# A minibinder on the sheet and helices of a BLUF domain protein

The target, a BLUF domain-containing protein from Pedobacter: MYYLIYFAYESSPFTPTGLEELLVQARDKNAKYNVTGKLLYVEGTFIQLLEGDKEAVKHIFSSIEKDKRIIALKVVIEGPAKTRYFPDWSMAYEKISLADINQMEQCEHPGVKEYLKNATPFRLIKLIANNPLL

The starting 66-residue minibinder: MKFPPLTPEERRAKLRELAEIFVKFVRRGATREEVEALKASFEARGDLDPIVQKFFAILYLFVPPQ

This is the structural model for those sequences.
């Protein structure tokens, strides 16, 4: 099992319809390759966890690298994994607005503090998986 | 009050710079104090267009309070 987390920007502002089309296309591709994970869309920024066989994850990521709808793509972290965080989801999805961010800053997030005390490669995965406001 | 629009080339370069910063700060486990210092350096050189402001709001999601 393998995982990959990337960061990227939208090439231009998505309409709601355009974003829905991207989500449908990505879910279909992920399902065909037994890739699971979660996509965050935050004010024009994409942050995504991909999980699956290493070759499948790399194949999906290469497709993402060629997608003209995104730019400034960077791998944040990748590596081997024993299990999946999102075994039942070809792509779980959350949209986060600036208003959502402000609400998070006003609410203390004890889980976030606990994650950071653990200097492990899975810190970012846990933050993506356990966002308490989403 | 408005910033001049970035050219497509300038926008792409700015976004690549910000993406590199995100990866660096998140991977090293940067503190909120380090993020605030970086934000202050962008403010000091007048680099606070909307892209930069949104970037810092997002970066704070992945850098918890002390």
């Amino acid at each position: 099992m393998y995982y990959l987390i990337y960061f990227a920007y939208e090439s231009s502002p998505f309409t709601p319809t355009g974003l829905e089309e991207l989500l449908v296309q990505a879910r279909d591709k992920n399902a065909k390759y037994n890739v699971t994970g979660k996509l965050l869309y935050v004010e024009g920024t994409f942050i995504q966890l991909l999980e699956g066989d290493k070759e499948a994850v790399k194949h999906i990521f290469s497709s993402i690298e060629k997608d003209k709808r995104i730019i400034a793509l960077k791998v944040v972290i990748e590596g081997p994994a024993k299990t999946r965080y999102f075994p039942d989801w070809s792509m779980a999805y959350e949209k986060i607005s600036l208003a959502d961010i402000n609400q998070m800053e006003q609410c203390e997030h004890p889980g976030v503090k606990e994650y950071l005390k653990n200097a492990t490669p899975f810190r970012l995965i846990k933050l993506i998986a356990n966002n308490p406001l989403l | 009050m408005k910033f001049p629009p970035l050219t497509p080339e300038e926008r792409r370069a700015k976004l690549r710079e910000l993406a590199e910063i995100f990866v660096k700060f998140v991977r090293r486990g940067a503190t909120r104090e380090e993020v605030e210092a970086l934000k202050a350096s962008f403010e000091a050189r007048g680099d606070l267009d909307p892209i930069v402001q949104k970037f810092f709001a997002i970066l704070y999601l992945f850098v918890p309070p002390q």

The binder's helix 1 lies along target strand residues Phe7, Tyr9, Lys74 and Val76. Its helix 3 runs from the target's Val42, Glu43 and Ile47 toward helical Ile101 and Leu124. All structures and binding changes here are computed, not measured in the lab.

## The Val76 edge and the binder's tail

In p.Phe22Met + p.Arg27Met + p.Arg32Asp, the original residues respectively pack on target Phe7 and Val76, hydrogen-bond to Val76's backbone, and pair with target Glu105. The prediction is a large regression from the parent sequence, with no reliable pose. Aspartate might repel Glu105, but the three effects cannot be separated.

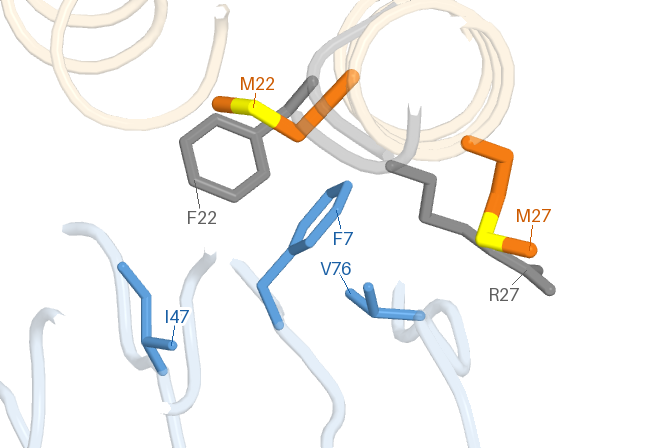
Mutations p.Arg27Met and p.Phe22Met near target Phe7, Ile47 and Val76, with old side chains gray, new ones orange and target residues blue. Each close-up shows one of several predicted models, with close polar atoms joined by dashes; a bond that most other predictions lack is treated as absent in the text.

The p.Gln66Gly mutation changes the binder's last residue, which has no persistent target contact. Predicted binding is essentially unaffected. Glycine makes none either, as expected outside the interface.

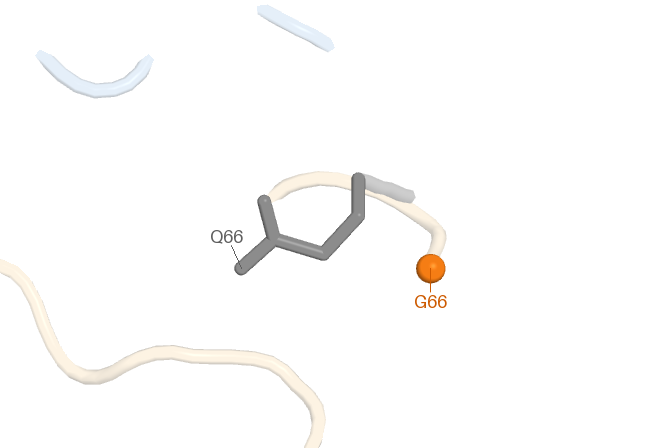
Mutation p.Gln66Gly, with no target residue near enough to draw.

## Helix 1 against the sheet

The p.Leu15Phe variant replaces a leucine resting on target Tyr9 and Ile71. It is predicted to bind much like the parent sequence. The ring keeps both partners, and binder Phe55 picks up target Phe7 without evident benefit.

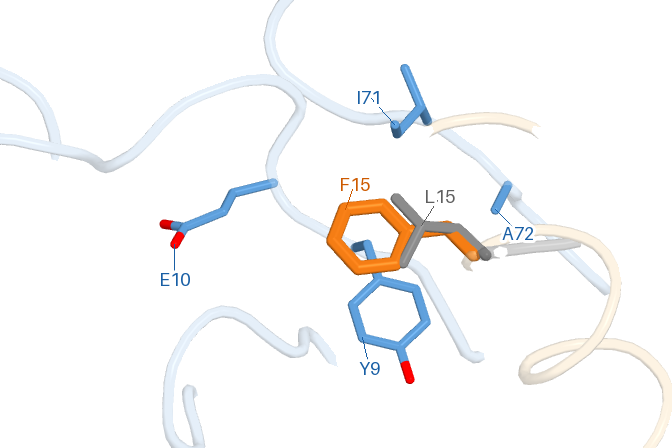
Mutation p.Leu15Phe beside target Tyr9, Glu10, Ile71 and Ala72.

With p.Ala19Leu, the position is an alanine against target Phe7 and Lys74. The variant shows sharply reduced predicted binding. No convincing pose remains, probably because leucine is too long for this close approach to the sheet.

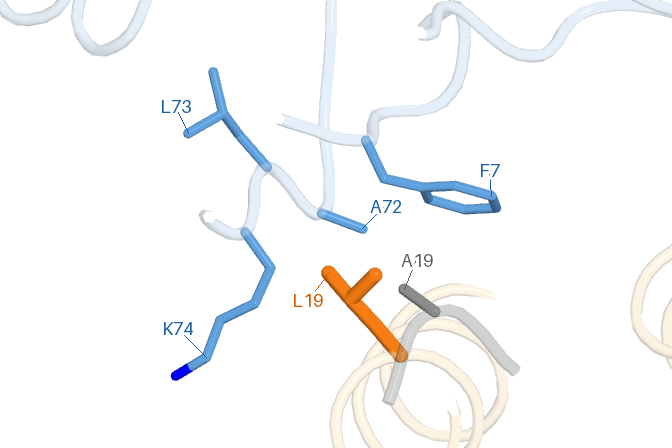
Mutation p.Ala19Leu among target Phe7, Ala72, Leu73 and Lys74.

The p.Leu15Ala mutation returns to the leucine on target Tyr9 and Ile71. The prediction is an improvement, and this becomes the parent sequence. Alanine keeps both contacts, while binder Ile51 gains target Tyr9 and binder Phe55 gains target Phe7. The latter also appeared with phenylalanine at 15, so it seems insufficient by itself; a smaller residue may let both helices settle closer.

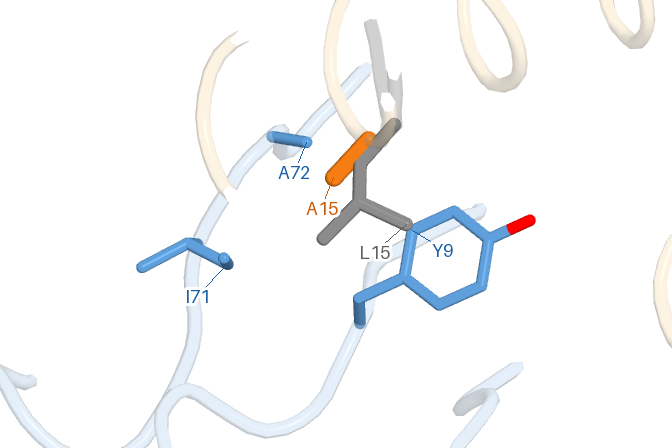
Mutation p.Leu15Ala beside target Tyr9, Ile71 and Ala72.

## Polar contacts at the rim

In p.Lys54Leu, the starting lysine packs against target Glu43 and forms a salt bridge with it. The bottom line is far poorer predicted binding. Leucine still touches Glu43 but cannot pair with its charge, the likely cost; binder Phe55 also loses target Phe7.

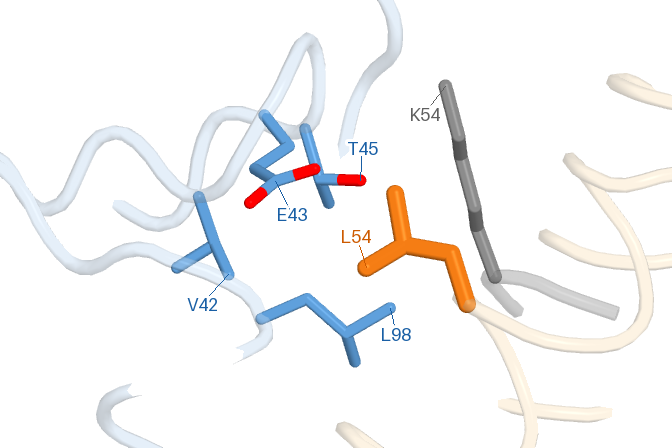
Mutation p.Lys54Leu near target Val42, Glu43, Thr45 and Leu98.

The p.Arg27Val variant replaces an arginine now hydrogen-bonded to the backbone of target Val75 and Val76. Its modelled binding is about the same as the parent sequence's. Valine packs on Val76, and binder Phe22 and Phe62 gain target Ile47 and Leu127, respectively, perhaps offsetting the lost bonds.

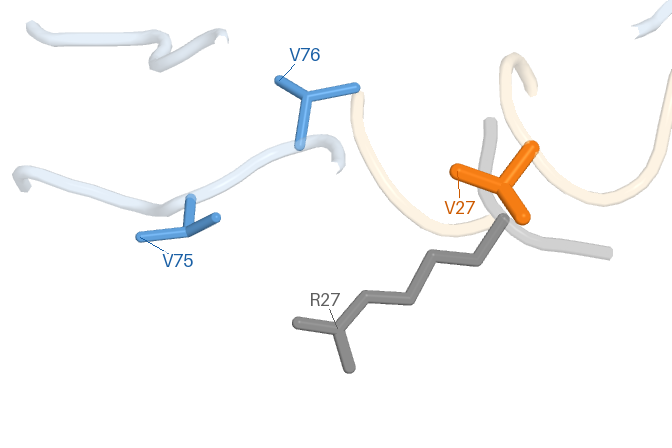
Mutation p.Arg27Val beside target Val75 and Val76.

## Packing along helices 1 and 3

The p.Leu61Pro mutation alters a helix 3 leucine lying on target Ile101. The variant shows greatly reduced predicted binding. Proline still meets Ile101, but the pose shifts and binder Arg16 leaves target Ala72. Lacking a backbone NH, proline probably distorts the helix.

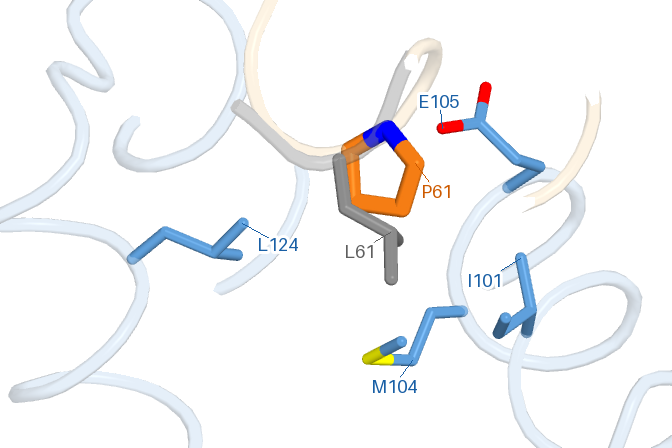
Mutation p.Leu61Pro near target Ile101, Met104, Glu105 and Leu124.

In p.Arg16Ser + p.Glu20Trp + p.Phe55Val, the original residues respectively touch target Ala72, form a salt bridge with target Lys74, and pack on target Phe7. The prediction is a steep regression, leaving no dependable pose. Lost charge pairing or aromatic packing could contribute, though neither is isolated.

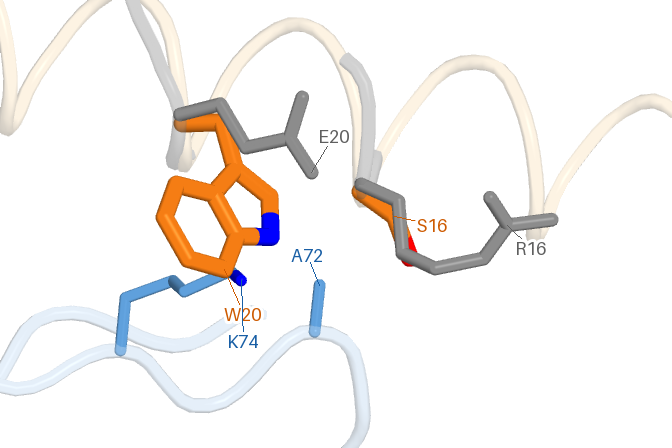
Mutations p.Glu20Trp and p.Arg16Ser near target Ala72 and Lys74, with the variant laid onto the earlier pose.

Next, p.Arg16Leu + p.Phe22Val + p.Leu61Tyr changes the residues on target Ala72, on Phe7 and Val76, and on Ile101. Predicted binding is much poorer, and the binder cannot be placed with confidence. Valine might leave a cavity, or tyrosine bury an unpaired hydroxyl, but no single cause is established.

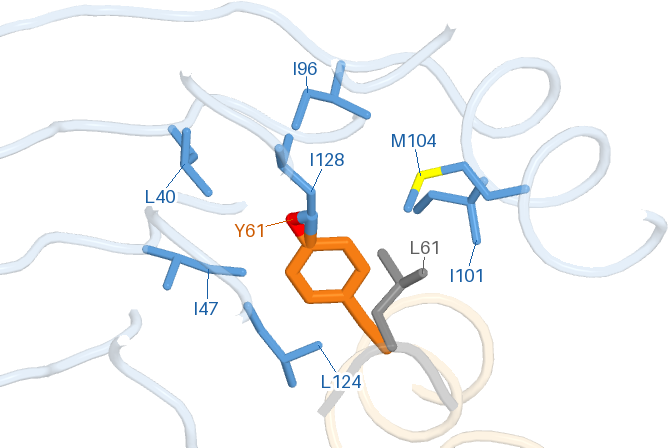
Mutation p.Leu61Tyr among target residues including Ile47, Ile101, Met104, Leu124 and Ile128.

The p.Ile58Leu variant swaps an isoleucine on target Val42 and Thr45 for its isomer. It is predicted to bind about as well as the parent sequence. Leucine adds target Phe7 and Ile47, yet either shape seems to fill this largely nonpolar spot adequately.

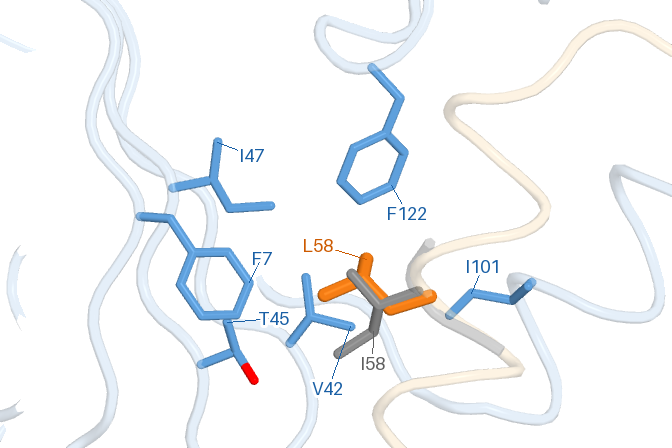
Mutation p.Ile58Leu among target residues including Phe7, Val42, Thr45 and Ile47.

In p.Leu18Ile + p.Val23Phe + p.Val63Phe, the leucine rests on target Tyr9, the first valine on target Lys74 and Val76, and the second grazes target Leu124. The variant shows much weaker predicted binding and no credible pose. Crowding by the rings is plausible, but untested individually.

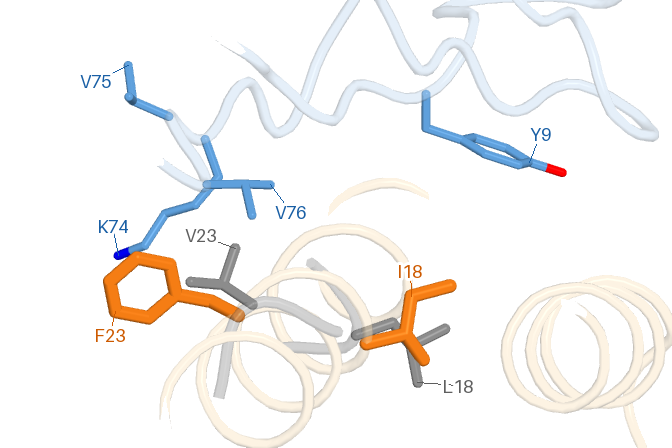
Mutations p.Val23Phe and p.Leu18Ile near target Tyr9, Lys74, Val75 and Val76.

The p.Leu18Phe mutation changes only that leucine on target Tyr9. The prediction is a regression from the parent sequence. The ring meets target Phe7 instead; binder Phe22 gains target Ile47, but binder Leu61 loses target Ile101. Extra bulk apparently disturbs the fit across the interface.

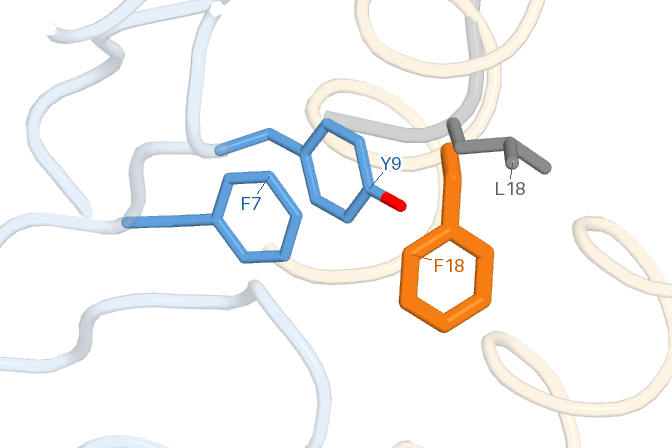
Mutation p.Leu18Phe beside target Phe7 and Tyr9.

## The helical flank around Ile101

With p.Ala57Ile, the original alanine only brushes target Leu98 and Ile101. Predicted binding is essentially unaffected. Isoleucine packs on both, and binder Lys54 reaches Leu98; the contacts do not explain why this brings no gain.

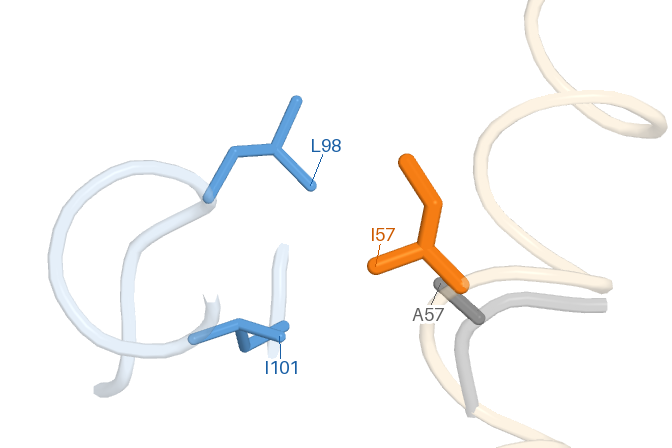
Mutation p.Ala57Ile beside target Leu98 and Ile101.

In p.Ala19Thr + p.Tyr60Arg + p.Leu61Phe, the alanine sits on target Phe7, Ala72 and Lys74, the tyrosine skims target Glu105, and the leucine covers target Ile101. This variant is predicted to be a stronger binder and becomes the parent sequence. Threonine keeps its neighbours and hydrogen-bonds to Ala72's backbone, while arginine forms a salt bridge with Glu105. Phenylalanine spans target Ile101, Met104 and Ile128, and binder Phe62 gains target Leu40. Each seems well matched to its surroundings, threonine being shorter than the leucine tried earlier, but the credit belongs to the set.

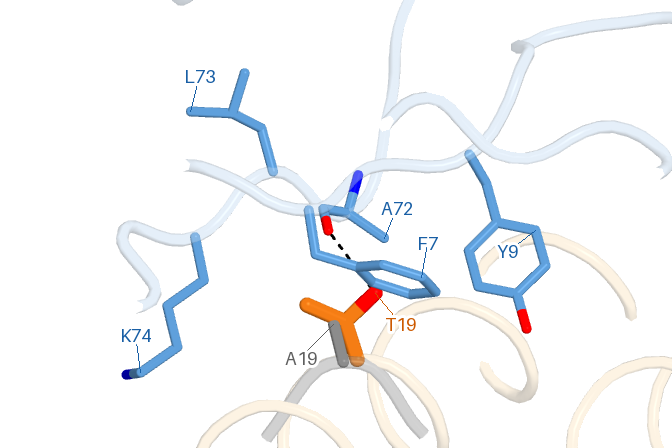
Mutation p.Ala19Thr among target Phe7, Tyr9, Ala72, Leu73 and Lys74.

## The Glu10 loop and other edges

In p.Arg11Tyr + p.Arg27Gln + p.Pro64Leu, the arginines hydrogen-bond to target backbone, at Glu10 and Ser11 and at Val75 and Val76, while the proline touches target Lys117. The variant shows about unchanged predicted binding. Tyrosine keeps the Glu10 bond and packs on target Ser11 and Ile71, glutamine keeps the Val76 bond, and leucine moves to target Phe122 and Lys126. These exchanges may roughly balance.

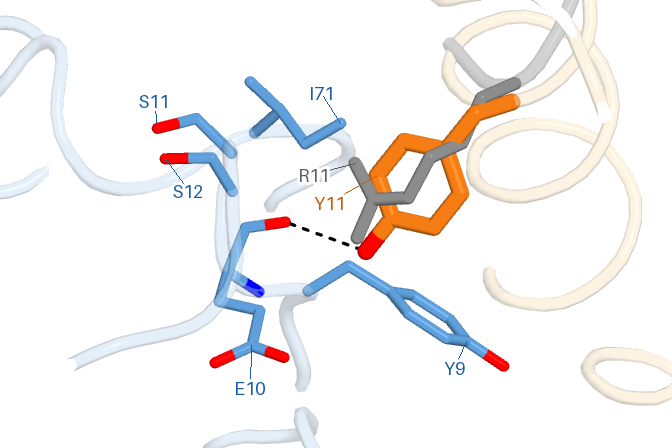
Mutation p.Arg11Tyr, within the triple variant, near target Tyr9, Glu10, Ser11, Ser12 and Ile71.

Alone, p.Arg11Tyr replaces the arginine bonded to target Glu10 and Ser11. The prediction is no appreciable change from the parent sequence. Tyrosine bonds to Glu10's backbone and packs on target Ile71, though the pose shifts and binder Pro65 loses target Leu116. Positive charge seems dispensable here.

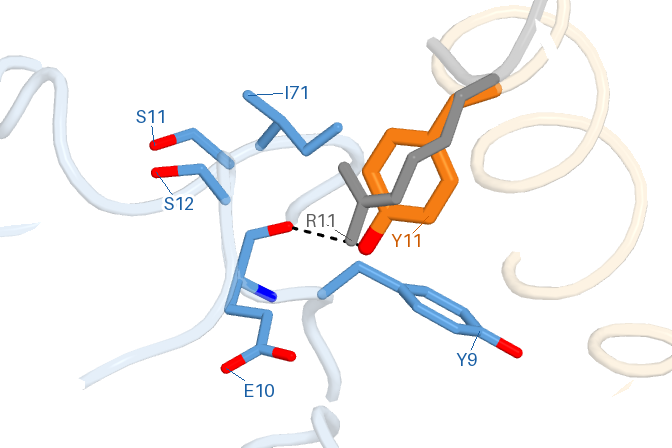
Mutation p.Arg11Tyr alone, near target Tyr9, Glu10, Ser11, Ser12 and Ile71.

## What the target wants

The best design, with a confidently modelled interface and better predicted binding than the start, carries p.Leu15Ala + p.Ala19Thr + p.Tyr60Arg + p.Leu61Phe: MKFPPLTPEERRAKARELTEIFVKFVRRGATREEVEALKASFEARGDLDPIVQKFFAILRFFVPPQ

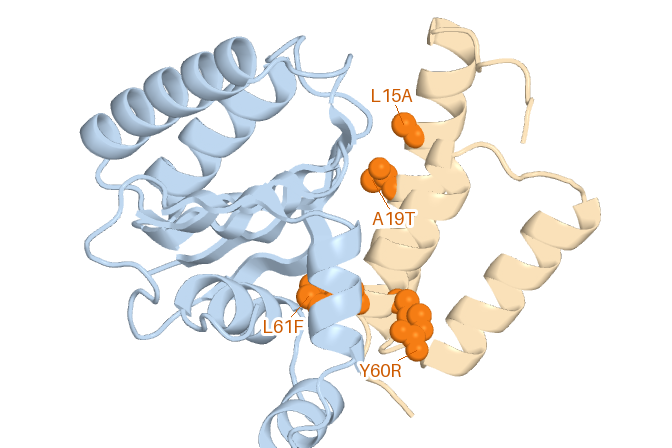
The final complex, with the target pale blue, the binder pale orange and side chains differing from the start as orange spheres.

Along the target's sheet, the predictions favor compact binder residues: alanine at 15, and alanine or threonine at 19. Around them, binder Leu18, Phe22, Val23, Ile51 and Phe55 cover target Phe7, Tyr9 and Val76. Isoleucine or leucine serves at 58, while binder Phe61 and Phe62 fill the nonpolar patch of target Leu40, Ile47, Ile101, Met104, Leu124 and Ile128.

At the rim, they favor complementary charge, most clearly binder Lys54 against target Glu43. Binder Glu20 against target Lys74, and binder Arg32 and Arg60 against target Glu105, fit that pattern but were never changed alone. Binder positions 11, 27, 57 and 66 have some latitude. The predictions argue against leucine at 19, phenylalanine at 18, proline at 61 and losing the charge at 54, and extra contacts alone do not ensure better modelled binding.